# Designing a minibinder against a sigma-70 domain-containing protein

A tyrosine sits at the heart of this site, offering a broad aromatic face with leucines and charged side chains nearby. It belongs to an RNA polymerase sigma-70 domain-containing protein from a Solirubrobacterales bacterium. The binder is a 78-residue design that meets it with two helices. All structures and outcomes here are computed, and none comes from an experiment.

Target sequence: MDKTRLDNRDLTYRERRVLELRYGLDGAPPRTLAEVAQILDLSRESVRQLEHHALEVLGIRASPPMAAD

Starting binder: SEERSRRDEERDRIIRRLQRRIDGLRREEDRFEELAGASSSPAARRYYREQQERIVFEIRDALQQLIRYRREARRERS

A model of the two together, with the target as the first chain:
């Protein structure tokens, strides 16, 4: 079974790992923020910030309140 | 060619739809996180966290599709 791998030059290594671990893109079930933080030796807040930025690189934006769009 | 241009436009439309879906799912997850943090009821907190887990799986599925479409688009444009 082919695993979905992130191949994106605009993501840092940490950003890629956060998405892969958080959403189980490495073939394992998705992990909680606490689990990802433990694996990467980061705070939960740092993991969430990396997740947010990585998704923005993929064009997935957390819109500010009531922005046009 | 026009055939290639039409496939590119359709793929771009699918990518944008997936991006919007994931954005919406992330906002919904954040809403449940806020509700869980504000709730004094153990049963309500458990329900909200269960919804977050469901949403994370939905994001995974949509994200996997997005990555496949983006990879295909890159190959055709390189």

Each variant is made from, and compared with, the best design so far, called the parent sequence. Replacements always refer to the binder.

## Q52E

Binder Gln52, in helix 2, has no lasting contact with the target. With glutamate there, the variant ranks higher and becomes the parent sequence. Glu52 makes no lasting contact either, so the interface contacts do not explain the gain.

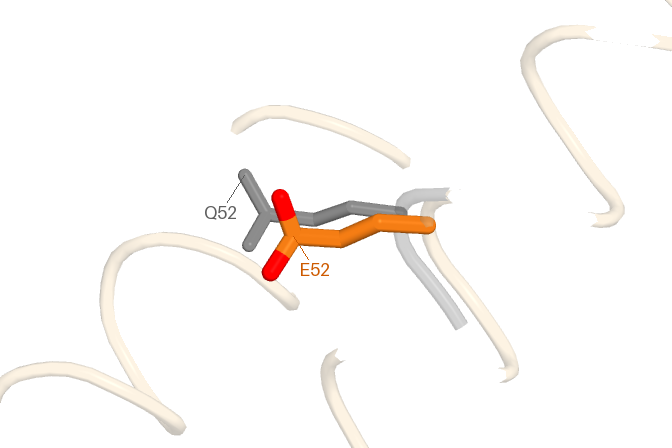
Q52E, with no target residue near enough to draw; close-ups show the old side chain in gray, the new in orange and target residues in blue. Dashes in these pictures mark polar contacts in a single prediction; the text counts only contacts that most of the models share.

## Q19D and R70Y

Binder Gln19, in helix 1, hydrogen-bonds to the backbone of target Leu58 and lies against Gly59 and Ile60. Binder Arg70 meets the same leucine from helix 2. The variant ranks far lower, and the prediction finds no reliable placement for the binder. A shorter, charged aspartate may lose the backbone bond, or the tyrosine may crowd the site.

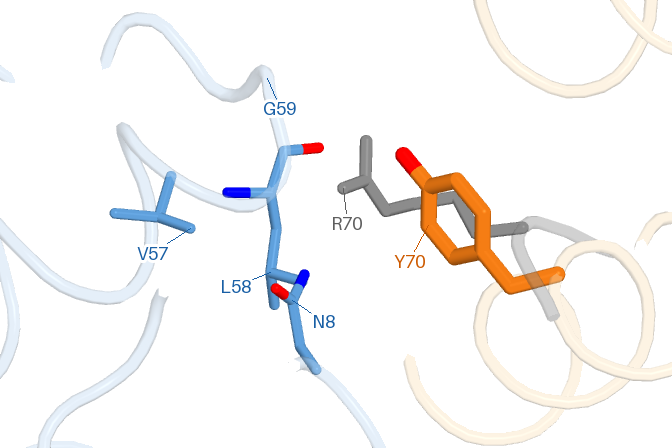
R70Y, laid onto the earlier pose, near target Asn8, Val57, Leu58 and Gly59.

## V56Y

Binder Val56, in helix 2, rests against target Tyr23 and Pro30. Tyrosine here ranks far lower. It keeps those neighbors and even touches and hydrogen-bonds to target Arg22, so lost contacts are not the explanation. The rigid ring may be too bulky to sit comfortably.

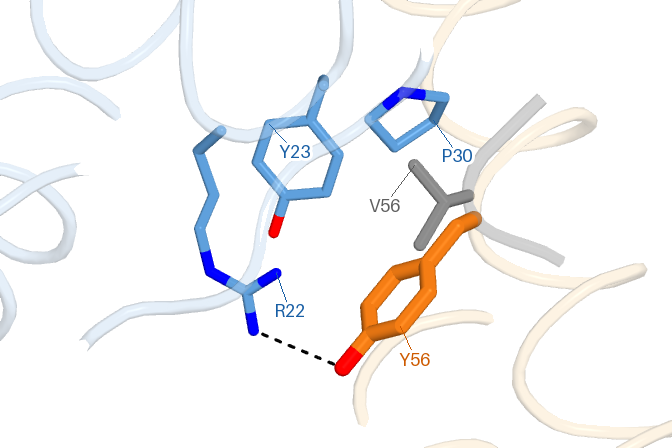
V56Y beside target Arg22, Tyr23 and Pro30.

## R26K and L63F

In the parent sequence, binder Arg26 forms a salt bridge with target Glu51, hydrogen-bonds to His52 and leans on Leu55. Binder Leu63 touches target Tyr23. The pair ranks about level and is not kept.

Lys26 preserves the salt bridge and Leu55 contact but loses the hydrogen bond. Phe63 spreads across target Leu19, Tyr23, Leu25, Leu55, Leu58 and Ile60, while binder Arg70 leaves Leu58. There seems to be room for a ring in this hydrophobic patch, though with no net benefit here.

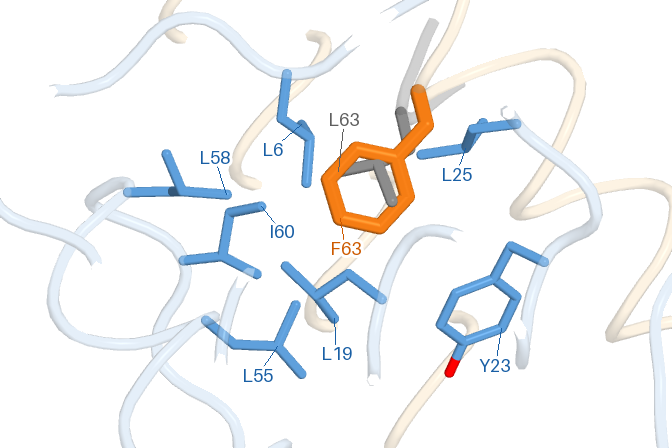
L63F among target Leu6, Leu19, Tyr23, Leu25, Leu55, Leu58 and Ile60.

## R26K and L66V

The same lysine replacement at the Glu51 salt bridge is paired with shortening binder Leu66, which contacts target Ile60. Again the ranking hardly moves, and the parent sequence stays.

Lys26 holds target Glu51 and Leu55 and reaches Ala62, whose backbone gains a hydrogen bond from binder Asp23. Val66 only grazes target Leu58. Lysine appears to be a workable substitute, probably because it retains both charge and reach.

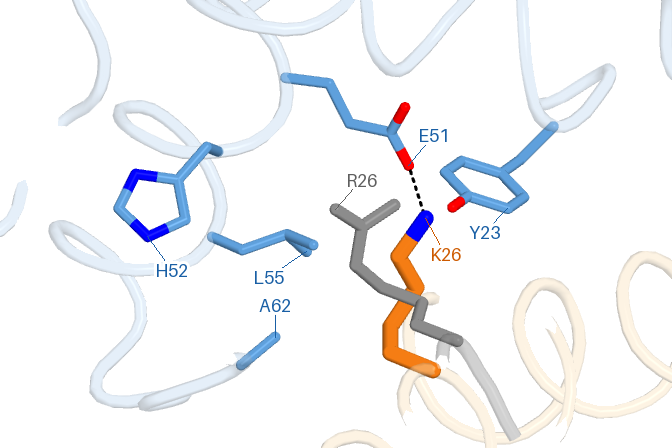
R26K with target Tyr23, Glu51, His52, Leu55 and Ala62.

## D23A and V56L

Binder Asp23 lies against target Arg61, and binder Val56 against target Tyr23 and Pro30. This combination ranks higher, and both replacements carry forward.

Ala23 just brushes the target loop from Ile60 to Ala62. Leu56 keeps valine's contacts and extends to target Arg22, a like charge that binder Arg26 now sits near. Leucine may fill the space better than valine without tyrosine's bulk, but the alanine could equally be responsible.

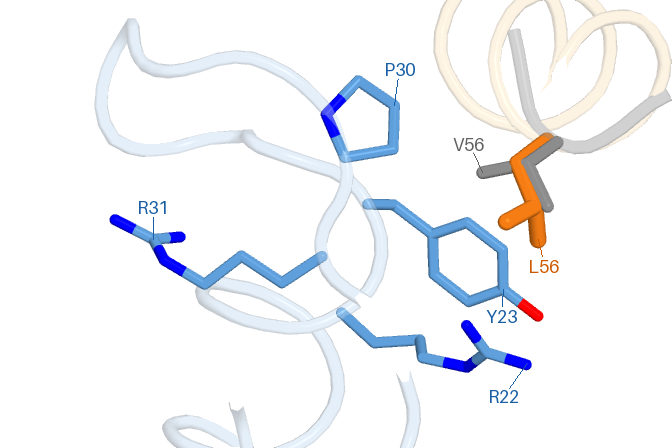
V56L against target Arg22, Tyr23, Pro30 and Arg31.

## R26D and L56V

Binder Arg26 now pairs with target Glu51 and touches Leu55 and Ala62, while binder Leu56 covers target Arg22, Tyr23 and Pro30. The variant falls far lower in the ranking.

Asp26 finds a salt bridge with target Arg61 but puts negative charge beside Glu51. Val56 gives up target Arg22, and binder Ala23 settles against Ile60. Charge repulsion is a plausible cause, possibly compounded by the smaller valine.

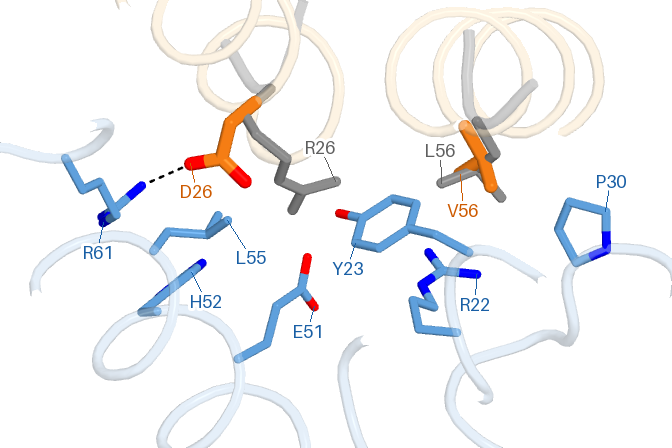
R26D and L56V with target Arg22, Tyr23, Pro30, Glu51, Leu55 and Arg61.

## R26V

Here binder Arg26, with its salt bridge and nonpolar contacts, is the only residue replaced. Valine ranks lower. It still touches target Leu55 and Ala62 but cannot pair with Glu51. In this setting, the salt bridge appears to be worth more than relief from the nearby positive charge of target Arg22.

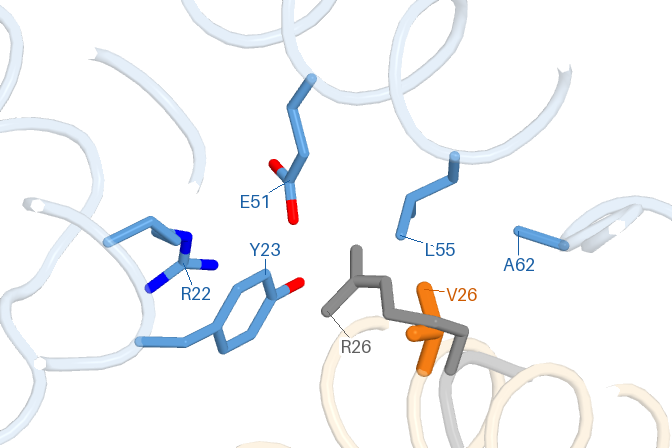
R26V near target Arg22, Tyr23, Glu51, Leu55 and Ala62.

## D30H and E33D

Further along helix 1, binder Asp30 only skims target Ser63, while binder Glu33 forms a salt bridge with target Arg48. The result ranks lower. Neither new side chain holds a steady contact. Aspartate keeps glutamate's charge but is one methylene shorter, which may put Arg48 out of reach.

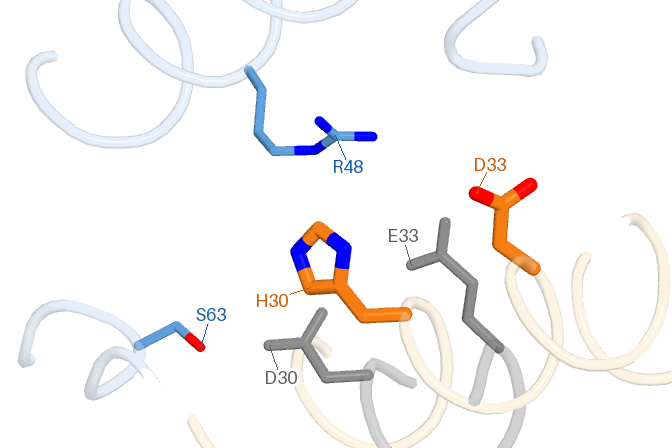
D30H and E33D with target Arg48 and Ser63.

## R26H and L66I

These replacements affect the binder's salt bridge to target Glu51 and its leucine against target Ile60. Together they rank far lower, and the binder shifts position.

His26 hydrogen-bonds to target Tyr23, Glu51 and Arg61, and Ile66 still meets Ile60. Binder Asp30 gains target Arg48, and binder Leu56 gains Arg31. However, binder Gln19 moves its backbone bond from target Leu58 to Gly59, and binder Ile22 loses target Ile60. The new polar contacts seemingly fail to compensate for the disturbed fit.

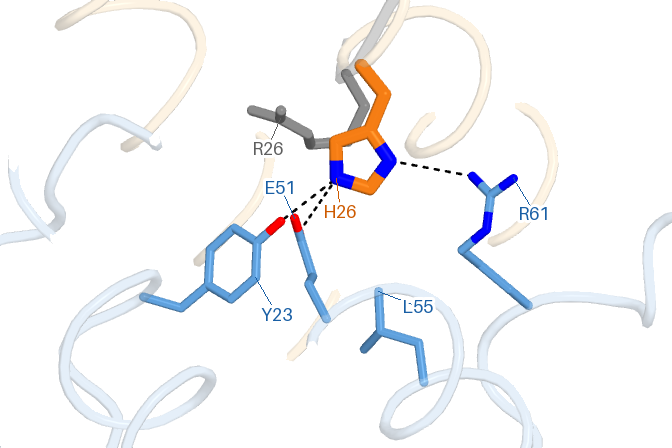
R26H near target Tyr23, Glu51, Leu55 and Arg61, with the old binder laid onto the new pose.

## R60L and Q64H

In helix 2, binder Arg60 lies along target Tyr23, and binder Gln64 touches target Leu25. This variant ranks far lower. Leu60 contacts target Pro30 instead of the tyrosine, and His64 scarcely reaches Leu25. Arginine's long chain and flat, charged tip suit an aromatic face, so losing that pairing may account for part of the drop.

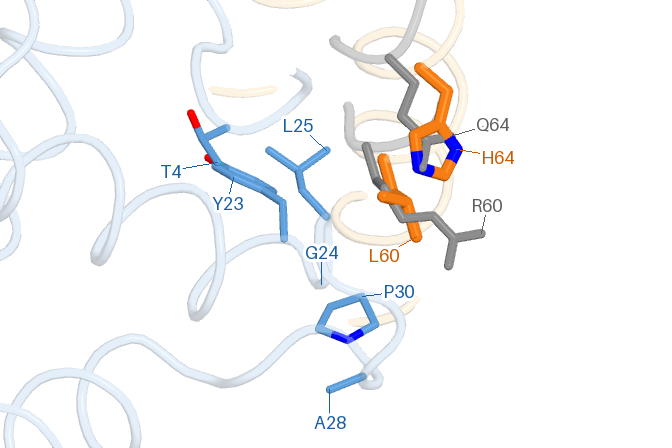
R60L and Q64H with target Thr4, Tyr23, Leu25 and Pro30.

## E33I and Q64S

Binder Glu33 supplies the salt bridge to target Arg48, and binder Gln64 the contact with target Leu25. Replacing them gives a lower rank.

Ile33 has no steady partner, Ser64 retains only a glancing contact, and binder Glu29 ends up near the like charge of target Glu51. Both variants that replace Glu33 lose ground, which suggests its salt bridge matters, although neither isolates it.

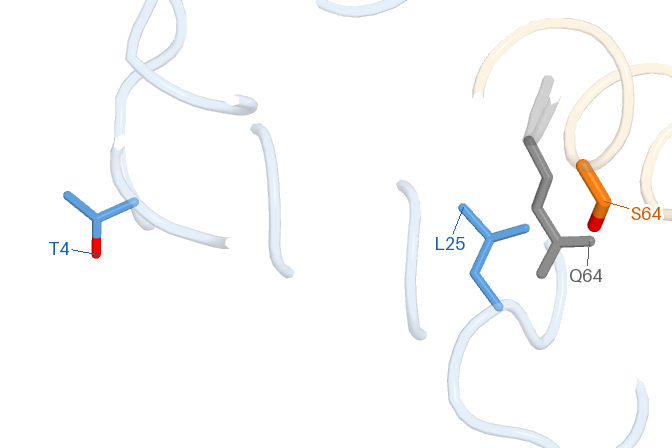
Q64S near target Thr4 and Leu25.

## R26F and R27W

Aromatic rings replace binder Arg26, the partner of target Glu51, and binder Arg27, which lightly touches target Arg61 and Ala62. The design ranks far lower.

Phe26 lies against target Glu51, His52, Leu55 and Ala62, and Trp27 meets Pro64. Binder Glu33 switches from target Arg48 to Arg22. Covering Glu51 with a nonpolar ring, with no charge to balance it, is probably costly.

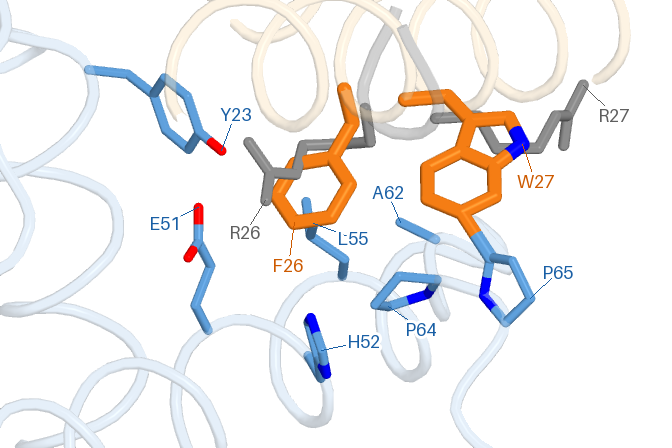
R26F and R27W with target Tyr23, Glu51, His52, Leu55, Ala62 and Pro64.

## Q64R and R70Q

Binder Gln64 rests on target Leu25, and binder Arg70 on target Leu58. Exchanging their residue types ranks higher and gives a new parent sequence.

Arg64 forms a salt bridge with target Asp2 and both touches and hydrogen-bonds to Thr4. Gln70 hydrogen-bonds to the Leu58 backbone. Binder Ile67 also gains target Thr4, and binder Arg71 pairs with Asp7. Helix 2 seems better anchored to the target's acidic N-terminal loop, though the credit cannot be divided between the replacements.

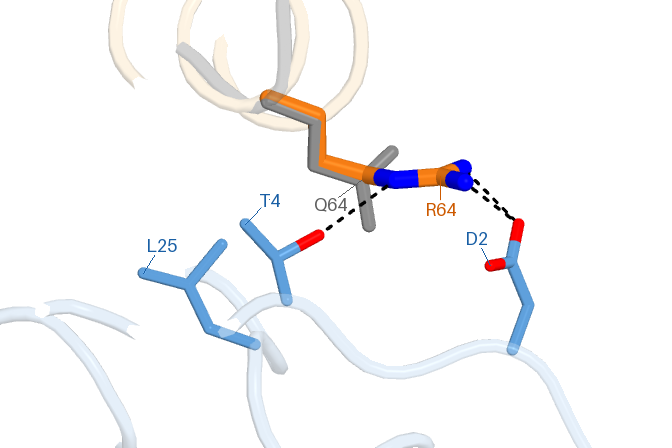
Q64R with target Asp2, Thr4 and Leu25.

## R27D and I67L

Binder Arg27 grazes target Arg61 and Ser63, while binder Ile67 sits against target Thr4 and Leu6. The ranking is essentially unchanged, so the parent sequence stays. Asp27 hydrogen-bonds to the Ser63 backbone, and Leu67 adds target Leu58 to the existing contacts. Both positions appear to allow some freedom.

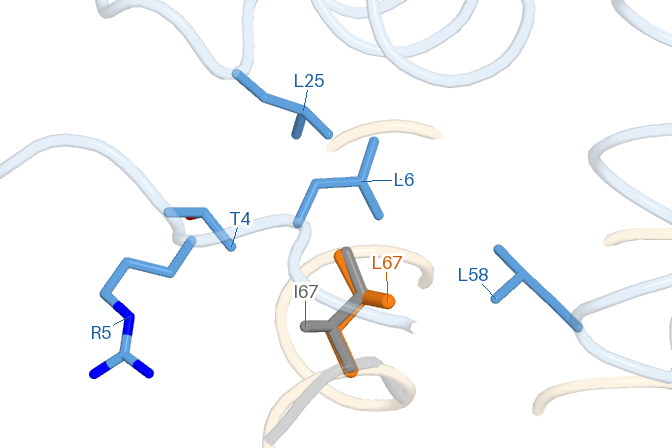
I67L among target Thr4, Arg5, Leu6, Leu25 and Leu58.

## R27P and Q70H

Binder Arg27 has only light contacts with the target, whereas binder Gln70 hydrogen-bonds to the backbone of target Leu58. The pair ranks lower. Pro27 makes no lasting contact, and His70 merely brushes Leu58. The lost hydrogen bond could be responsible, as could proline's tendency to disrupt a helix.

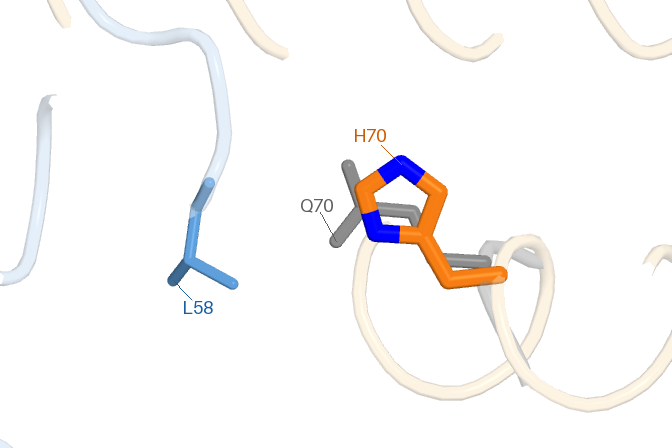
Q70H beside target Leu58.

## I22M and L56M

Binder Ile22 contacts target Ile60, and binder Leu56 contacts target Arg22, Tyr23 and Pro30. With methionine at both positions, the variant ranks lower. The partners are unchanged, so contacts alone do not explain this. Flexible methionines may pay more to settle into place than branched side chains do.

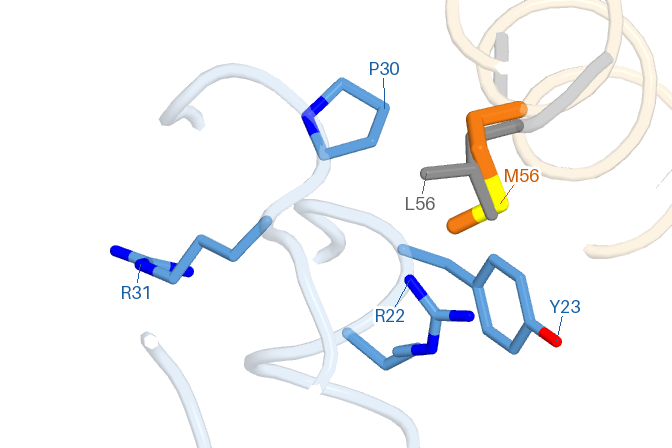
L56M beside target Arg22, Tyr23, Pro30 and Arg31.

## R26V and D30H

Binder Arg26 still pairs with target Glu51, and binder Asp30 now has no steady contact. This variant ranks about level with the parent sequence and is not adopted.

Val26 keeps target Leu55 and Ala62, while His30 rests against and hydrogen-bonds to target Arg48. Binder Arg27 gains target Ala62 and the Arg61 backbone. These contacts may offset the missing salt bridge, although the earlier R26V variant had a different parent sequence.

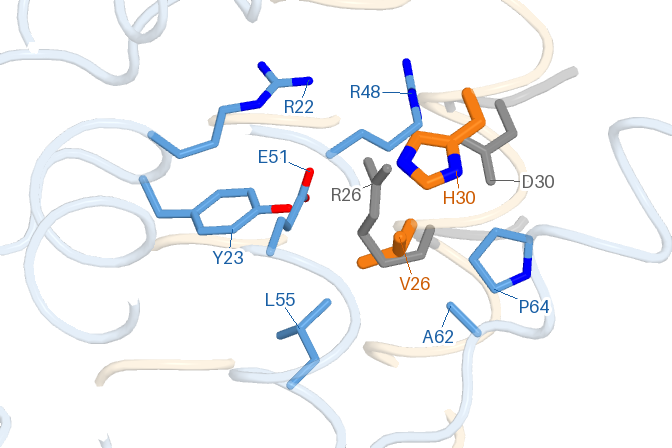
R26V and D30H with target Arg22, Tyr23, Arg48, Glu51, Leu55 and Ala62.

## The resulting design

The best design carries D23A, Q52E, V56L, Q64R and R70Q. It ranks far higher than the start, and its interface is predicted with confidence.

Final binder: SEERSRRDEERDRIIRRLQRRIAGLRREEDRFEELAGASSSPAARRYYREQEERILFEIRDALRQLIRYQREARRERS

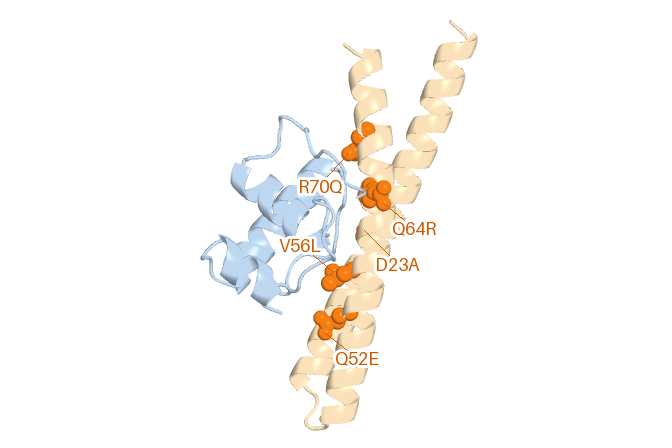
The final complex, with the target in pale blue, the binder in pale orange and side chains that differ from the start as orange spheres.

## What this target wants

The predictions favor covering target Tyr23 with binder Leu56, Ile59, Arg60 and Leu63, with Phe57 against neighboring Pro30. Position 56 seems best served by a medium-sized, branched hydrophobic side chain. Binder Ile22 and Leu66 provide nonpolar cover for target Ile60, as Ile67 does for target Thr4 and Leu6. Glutamines at binder positions 19 and 70 hydrogen-bond to the target's Leu58 backbone.

Around that core, the predictions favor long side chains of complementary charge. Binder Arg26, or lysine, meets target Glu51, while binder Glu29 and Glu33 meet target Arg22 and Arg48. Binder Arg64 pairs with target Asp2, and binder Arg71 and Arg74 with target Asp7. Away from the contacts, glutamate is preferred to glutamine at position 52.

The clearest thing to avoid is tyrosine at 56. Evidence from paired replacements also argues against acidic or aromatic residues at 26, replacing Gln19, Glu33 or Arg60, and putting rings at 70. Extra contacts alone are a poor guide, since several variants gain them and still rank level or lower.